# Side-chain swaps in a nanobody against a bacterial (2Fe-2S)-binding protein

The target is a bacterial (2Fe-2S)-binding protein: MPLLDVEGFGTIDADDGTRLVNAVRATGADIGHRCGGQAKCTTCRVTFSEGEPGPMTRAEYDKLAQTNALGDYRLACQIRVDRPMTVTPLMLAEEMGWDNPGPEPAADVEPEAQWHEREALASEE

The starting nanobody, numbered sequentially along its chain, is: EVQLVESGGGLVQTGDSLRLSCAASGSVISGNLVAWFRQAPGKQRELVARVGHYGKLFYADFAKVRFTISRDTAKQTVYLQMSSLRPEDTAVYYCAVFIGTDSYWGQGTQVTVSS

Co-folded model of the target and the binder:
């Protein structure tokens, strides 16, 4: 079971392939997921200090490119925990002044659970 | 439209202190999450410090002892006081404000720490 460390919230053993946004929630962190995990709102932003995967879903890549954020952070709703990871959530509901972090994300990655090399995604602009 | 302008960067020596400033257009600093990030060449952007909607402070582990975030809501300015600087702190430093589901970022200010 890969170890997930969430800065400020501690460490858990995540089942292999667990959706990162849900693993972060399991530590008690109120990470944003205002669109319900569809890569539309970007409130599930994290930065990695360890274990950042290279490939991205089309939804994550397109959203980060659209908002000029490629290389700035990742979207936890578009990532599975498949290796030891250390992350920092950037938008927490309490710190943002929200009543709640958003609708609960599904257990698996949506809208499309397929990952591609970033270079391949970039060439399809 | 929210505009953020960082200043105060420069070339300093190991052990020096430096204060970064981030001036915001409009009244956006109070009541919103404001943060400092940094990005060194070849690395991803990483959180340094933030102050939340209710005023709660959070610091990355590397910053906890040496850096202090503060804000002056009357001037709509965010500060990052950095002390005991090390070559590893060399990066472009960005301020950001998070409003709703959007974020607004400055252009960054370069901090270079020589050994």
């Amino acid at each position: 079971m890969p170890l997930l460390d969430v800065e400020g919230f501690g460490t858990i053993d995540a089942d292999d392939g667990t959706r990162l946004v849900n693993a972060v929630r399991a530590t008690g962190a109120d990470i944003g997921h205002r669109c319900g995990g569809q890569a539309k709102c970007t409130t599930c932003r994290v930065t990695f200090s360890e274990g950042e995967p290279g490939p991205m879903t089309r939804a994550e890549y397109d959203k980060l490119a659209q908002t000029n954020a490629l290389g700035d952070y990742r979207l936890a709703c578009q990532i599975r925990v498949d290796r030891p990871m250390t992350v920092t959530p950037l938008m927490l509901a309490e710190e943002m002044g929200w009543d709640n972090p958003g609708p609960e994300p599904a257990a698996d990655v949506e809208p499309e659970a397929q990952w591609h090399e970033r270079e391949a995604l970039a060439s399809e602009e | 439209e929210v505009q953020l302008v960082e200043s105060g960067g420069g070339l300093v020596q190991t052990g020096d202190s430096l204060r970064l400033s981030c001036a915001a257009s409009g009244s956006v600093i109070s009541g919103n999450l404001v943060a400092w990030f940094r990005q060194a060449p070849g690395k991803q952007r990483e959180l340094v410090a933030r102050v939340g909607h209710y005023g709660k402070l959070f610091y990355a582990d590397f910053a906890k002892v040496r850096f202090t975030i503060s804000r002056d809501t009357a001037k709509q300015t965010v500060y990052l006081q950095m002390s005991s600087l090390r070559p590893e702190d060399t990066a472009v430093y960005y301020c950001a404000v998070f409003i709703g589901t959007d974020s607004y970022w400055g252009q960054g200010t370069q901090v270079t720490v020589s050994s």

All structures and binding changes described here are computed predictions, not experimental observations.

## Trial 1: L33T

Would ordering L33T give a better binder than the starting design? No, it is predicted to give a worse one. In the binder's CDR1, Leu33 rests against target Glu95 and Met96. With threonine, the nanobody cannot be placed reliably, perhaps because a shorter, polar side chain covers the methionine poorly. The starting design remains the template, the best design so far.

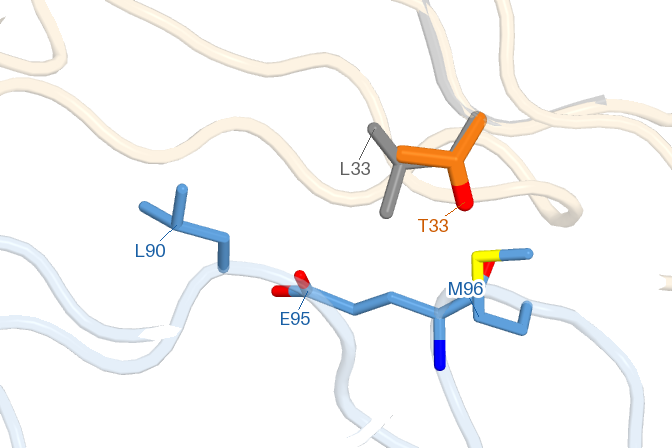
L33T is overlaid on the earlier pose, with the old side chain gray, the new one orange, and target Leu90, Glu95 and Met96 blue. In every panel, a dashed line is a polar contact in that particular model; the text goes by what most predictions agree on, which may be fewer bonds.

## Trial 2: T101E

Consider T101E. Does it raise, lower or preserve predicted binding? It raises it. This CDR3 position lies against target Arg34 and Thr43 both before and after the swap. Glutamate's negative charge plausibly suits the nearby arginine, although no salt bridge appears. T101E joins the template.

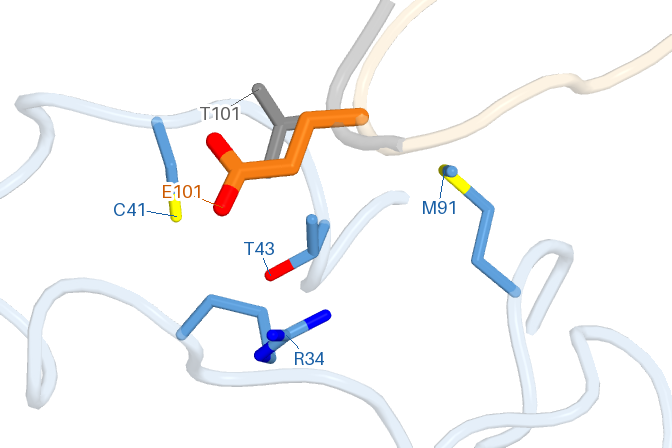
T101E is shown with target Arg34, Cys41, Thr43 and Met91.

## Trial 3: Y54D

If we make Y54D, do we lose affinity? Yes, predicted affinity falls sharply. Tyr54 in CDR2 leans on target Glu94, whereas the aspartate variant has no dependable binding arrangement. Setting one carboxylate beside another probably adds repulsion just as the ring's contact is removed.

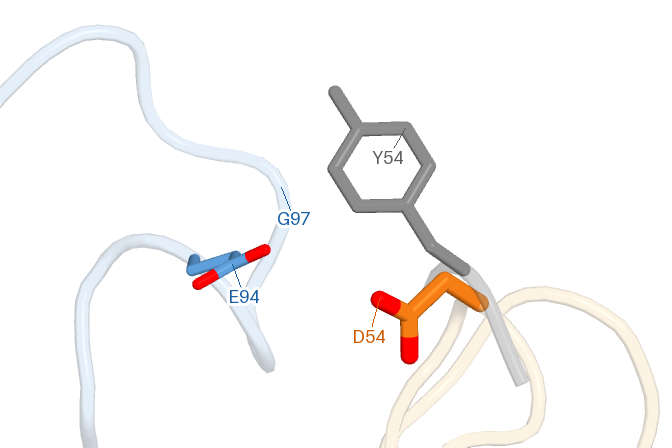
Y54D is shown with target Glu94 and Gly97.

## Trial 4: F58T and D102T

Would ordering F58T with D102T improve on the template? No, the prediction is a far worse binder. Phe58 in CDR2 covers target Glu7 and Gly8, while Asp102 in CDR3 only grazes target Arg45. How the variant would sit is uncertain. Losing the ring is the likelier cause, but this trial cannot separate the swaps.

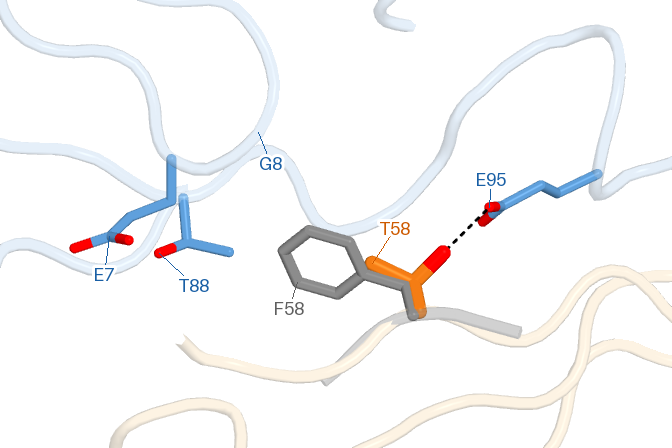
F58T is shown with target Glu7, Gly8, Thr88 and Glu95.

## Trial 5: F58L

Consider F58L alone. Does it raise, lower or preserve binding? It lowers predicted binding greatly, leaving no convincing complex. Leucine is hydrophobic too, so that property seems insufficient here. A flat ring may be needed to lie along the target backbone at Glu7 and Gly8.

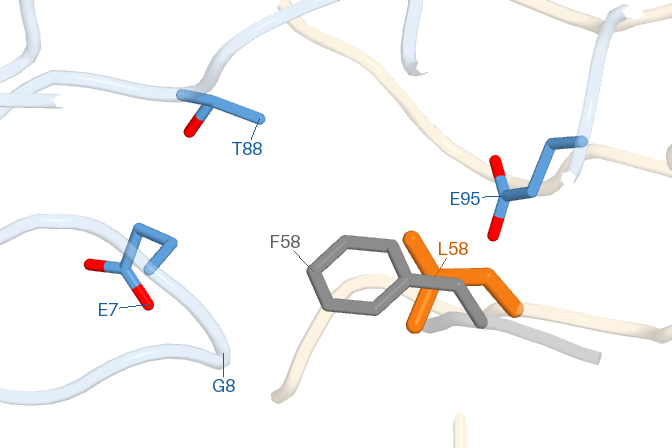
F58L is shown with target Glu7, Gly8, Thr88 and Glu95.

## Trial 6: G52H and E101Y

If we make G52H and E101Y, do we lose affinity? Yes, computed affinity drops steeply. In the template, CDR2's Gly52 brushes target Glu95, and Glu101 meets target Arg34 and Thr43. The variant, whose placement is unresolved, adds bulk at both positions and gives up a negative charge. Either swap could be responsible.

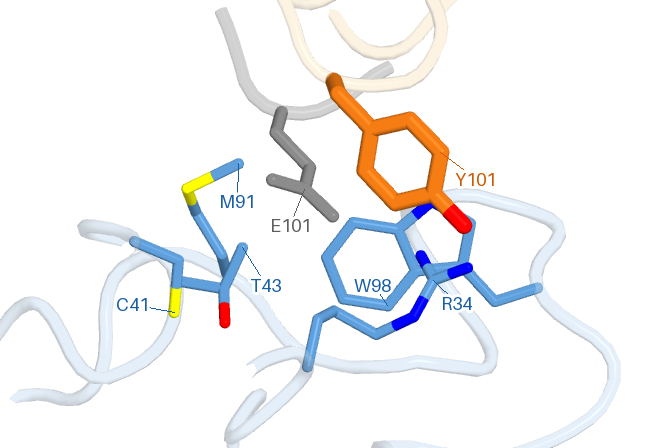
E101Y is overlaid on the earlier pose near target Arg34, Thr43, Met91 and Trp98.

## Trial 7: G52H

Would G52H by itself give a better binder? No, it is expected to give a much worse one, again without a reliable fit. Histidine alone therefore suffices for a large loss, and the effect of E101Y remains unknown. Glycine may allow a close approach to target Glu95, or a loop shape that other residues disfavor.

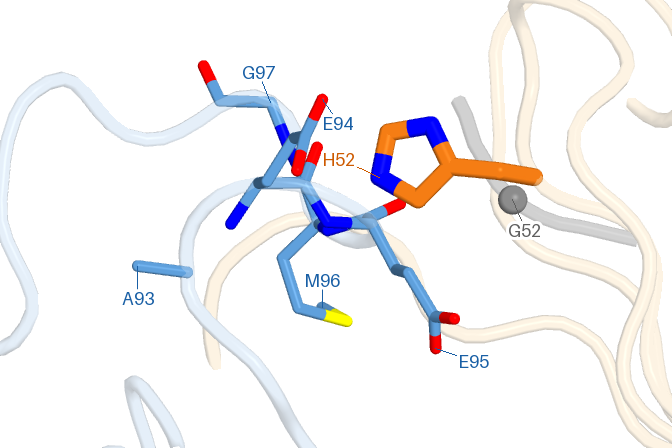
G52H is overlaid on the earlier pose beside the target stretch from Ala93 to Gly97.

## Trial 8: R50E

Consider R50E. What happens to predicted binding? It falls a long way. Arg50 in CDR2 donates a hydrogen bond to the backbone of target Pro89 and lies against target Glu95, forming a salt bridge. Glutamate can supply neither bond and would face a like charge, which probably explains why no credible complex emerges.

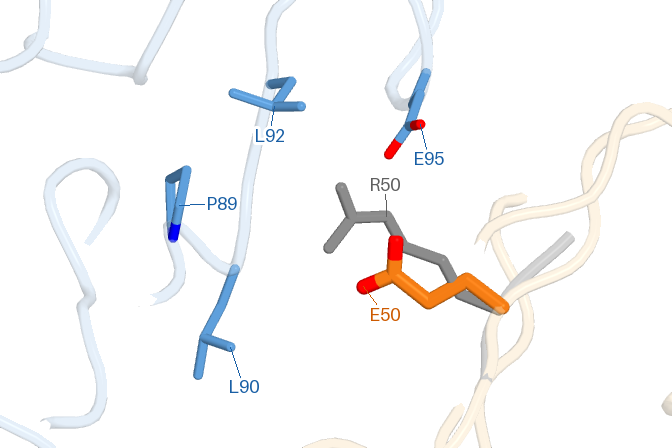
R50E is overlaid on the earlier pose near target Pro89, Leu90, Leu92 and Glu95.

## Trial 9: Y54N and S103L

If we make Y54N and S103L, do we lose affinity? No, we are predicted to gain it. Where Tyr54 pressed on target Glu94, Asn54 only skims Glu94 and Glu95, and binder Lys56 gains a salt bridge to Glu94. In CDR3, Leu103 trades serine's hydrogen bond to target Arg45 for packing against it.

Neutral asparagine may avoid the repulsion suspected for aspartate, but neither swap can be credited alone. Both enter the template.

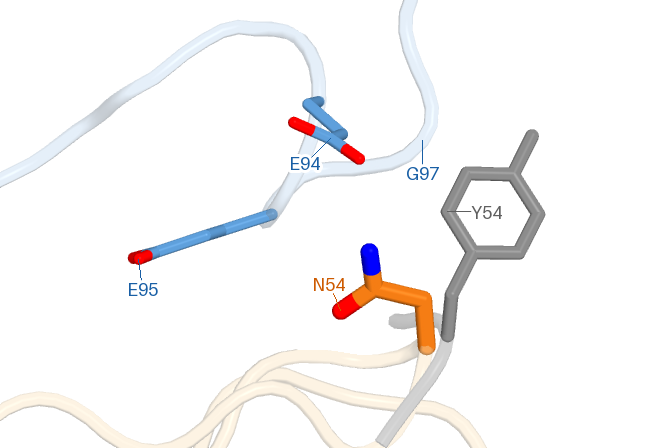
Y54N is shown with target Glu94, Glu95 and Gly97.

## Trial 10: L33V and F58S

Would ordering L33V with F58S give a better binder? No, a far worse one is predicted. Val33 keeps leucine's contact with target Met96 but loses Glu95. Ser58 makes a hydrogen bond to target Glu95, yet gives up the ring's contacts with Glu7, Gly8 and Thr88. The new bond apparently cannot repay the combined loss of packing.

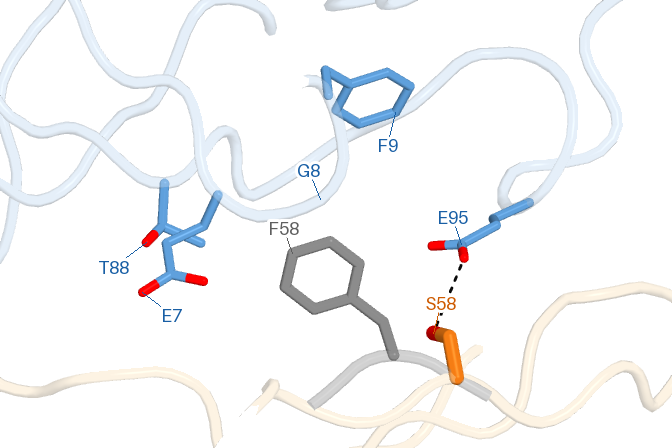
F58S is shown with target Glu7, Gly8, Phe9, Thr88 and Glu95.

## Trial 11: F98L

Consider F98L. Does it raise, lower or preserve binding? It lowers modelled binding severely. Phe98 in CDR3 nestles against target Met91 and Met96, while the leucine variant finds no clear seat. Methionines pack well on aromatic rings, and leucine probably lacks the breadth to engage both.

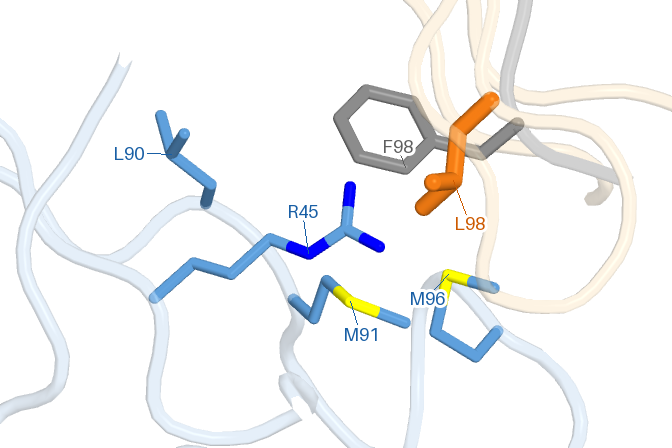
F98L is shown with target Arg45, Leu90, Met91 and Met96.

## Trial 12: G52A and F98E

If we make G52A and F98E, do we lose affinity? Yes, the predicted loss is large, and the binding geometry becomes uncertain. Glutamate puts a charge where the ring met target Met91 and Met96, and alanine adds a methyl group near target Glu95. Both could hurt, so alanine's own cost is unknown.

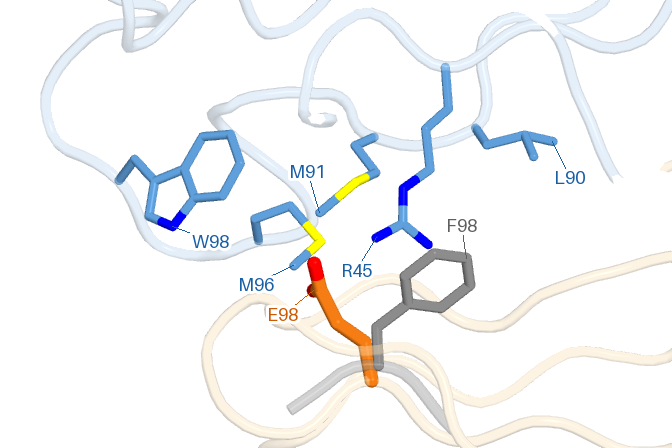
F98E is overlaid on the earlier pose near target Arg45, Met91, Met96 and Trp98.

## Trial 13: G52P and G100F

Would G52P with G100F improve on the template? No, the pair is computed to bind far worse. Gly52 lightly touches target Glu95, as CDR3's Gly100 does target Met91, Met96 and Trp98. No trustworthy complex results. Proline might distort CDR2, or phenylalanine might crowd CDR3, but these faint contacts do not settle the cause.

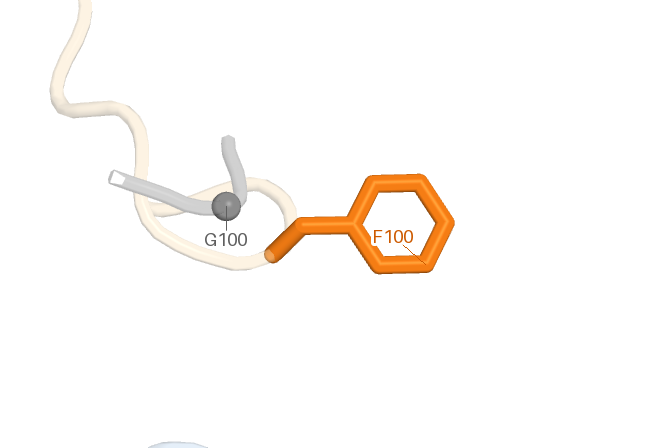
G100F is shown with no target residue close enough to draw.

## Trial 14: G52M

Consider G52M. Which way does predicted binding move? It goes sharply down, with no well-defined complex. Even a flexible, uncharged side chain fares badly beside target Glu95, supporting the idea that this position depends on glycine's small size or backbone freedom.

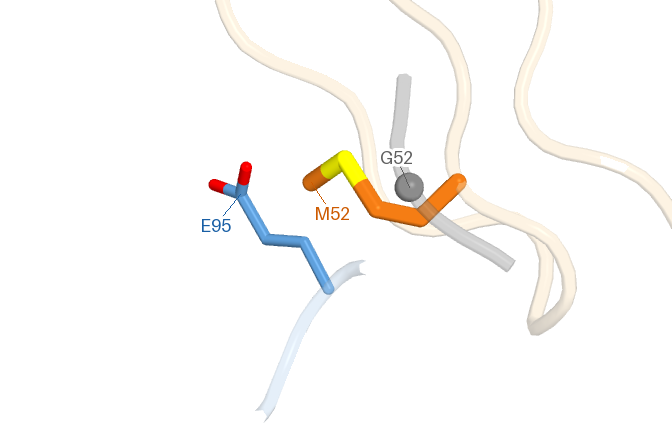
G52M is shown with target Glu95.

## Trial 15: G52H

If we make G52H on the template that now carries Asn54 and Leu103, do we lose affinity? Yes, predicted affinity again plunges. Glycine's light contact with target Glu95 gives way to an uncertain fit, so the smaller neighbor at binder position 54 apparently brings no relief.

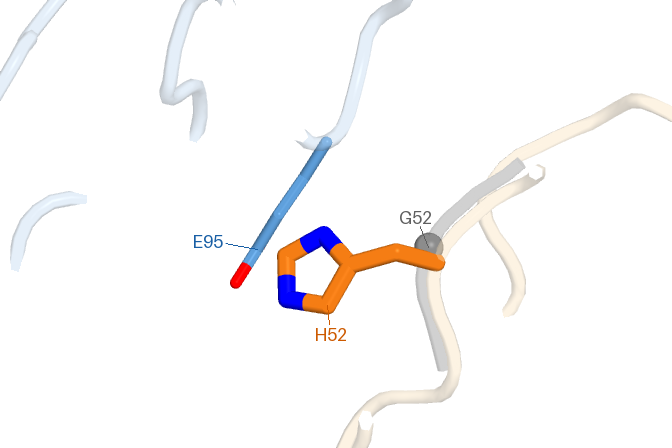
G52H is overlaid on the earlier pose beside target Glu95.

## Trial 16: N54I

Would ordering N54I give a better binder? No, a much worse one is expected. Asn54 only skims target Glu94 and Glu95, so its contacts hardly explain why the variant cannot be placed reliably. Branched, nonpolar isoleucine may suit neither the loop's shape nor its acidic surroundings.

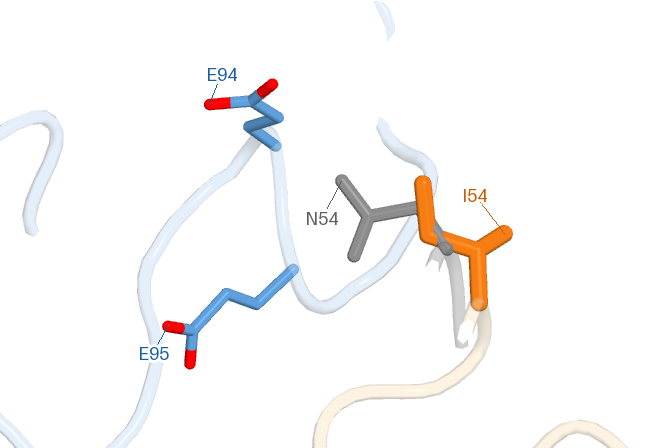
N54I is shown with target Glu94 and Glu95.

## Trial 17: H53R and L103D

Consider H53R with L103D. Does the pair raise, lower or preserve predicted binding? It raises it. In CDR2, Arg53 keeps histidine's backbone-to-backbone hydrogen bond with target Glu95 and its packing on Met96, but loses Gly97. Asp103 replaces leucine's packing on target Arg45 with a salt bridge.

Elsewhere, binder Gln44 gains a hydrogen bond to the backbone of target Gly71. Binder Asn54 and Glu101 settle against target Glu94 and Arg34 respectively, while binder Lys56 loses its salt bridge to Glu94. Better charge matching is a plausible reason for the gain, though neither swap is isolated. Both join the template.

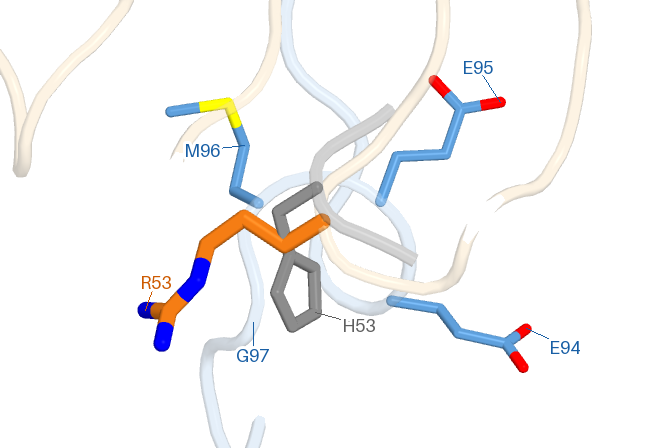
H53R is shown with target Glu94, Glu95, Met96 and Gly97.

## Trial 18: F98D

If we make F98D, do we lose affinity? Yes, computed affinity falls heavily, and no dependable complex remains. Short, charged aspartate is presumably a poor partner for target Met91 and Met96, which the ring covers in the template.

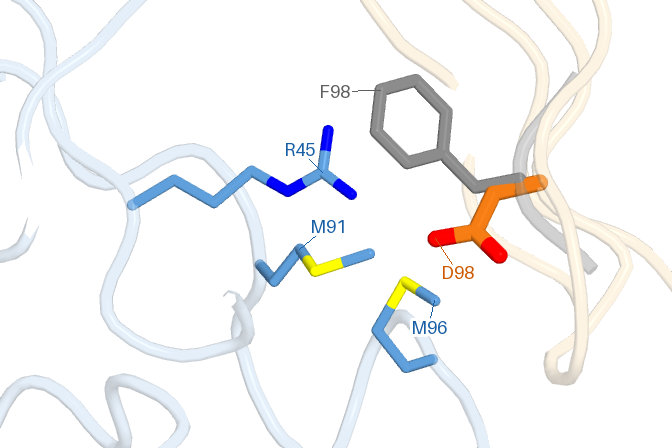
F98D is overlaid on the earlier pose near target Arg45, Met91 and Met96.

## Trial 19: F98Y

Would ordering F98Y give a better binder? Yes, a better one is predicted. Tyr98 preserves the aromatic packing on target Met91 and Met96. The binder's framework Arg45 also gains a salt bridge to target Asp72, and binder Arg53 adds a hydrogen bond to the backbone of target Met96. The new hydroxyl has no evident partner, so the benefit may come from a small shift in seating. F98Y is kept.

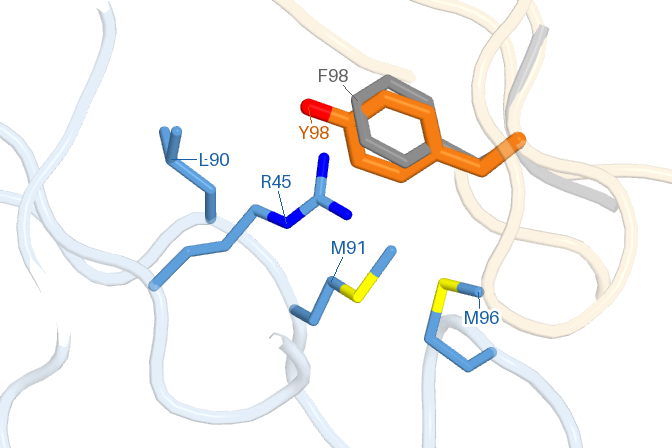
F98Y is shown with target Arg45, Leu90, Met91 and Met96.

## What this target wants from a binder

The best design carries H53R, Y54N, F98Y, T101E and S103D, and is predicted to bind far better than the start, in a confidently modelled complex: EVQLVESGGGLVQTGDSLRLSCAASGSVISGNLVAWFRQAPGKQRELVARVGRNGKLFYADFAKVRFTISRDTAKQTVYLQMSSLRPEDTAVYYCAVYIGEDDYWGQGTQVTVSS

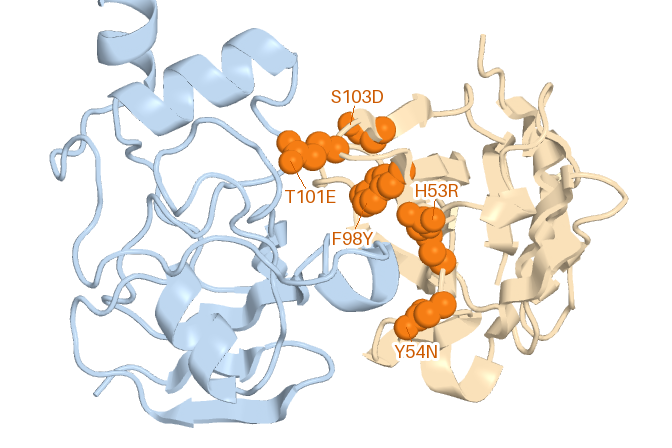
The final complex is shown with the target pale blue, the binder pale orange, and side chains that differ from the start as orange spheres.

The predictions favor an aromatic ring at binder position 98, preferably tyrosine, against target Met91 and Met96, with binder Leu33 also covering Met96. They favor Phe58 over target Glu7, Gly8 and Thr88. Framework Phe37 and Leu47 rest on target Leu90, though neither is varied here.

Around this packing, the predictions favor complementary charges: Arg50 at target Glu95, and acidic Glu101 and Asp103 toward target Arg34 and Arg45. Arg53 and neutral, polar Asn54 suit the target stretch from Glu94 to Met96, although they, like Asp103, are supported only by paired swaps.

The predictions argue against replacing Gly52, shortening Leu33, removing the ring at binder position 58 or 98, placing acids at 50 or 54, or putting isoleucine at 54.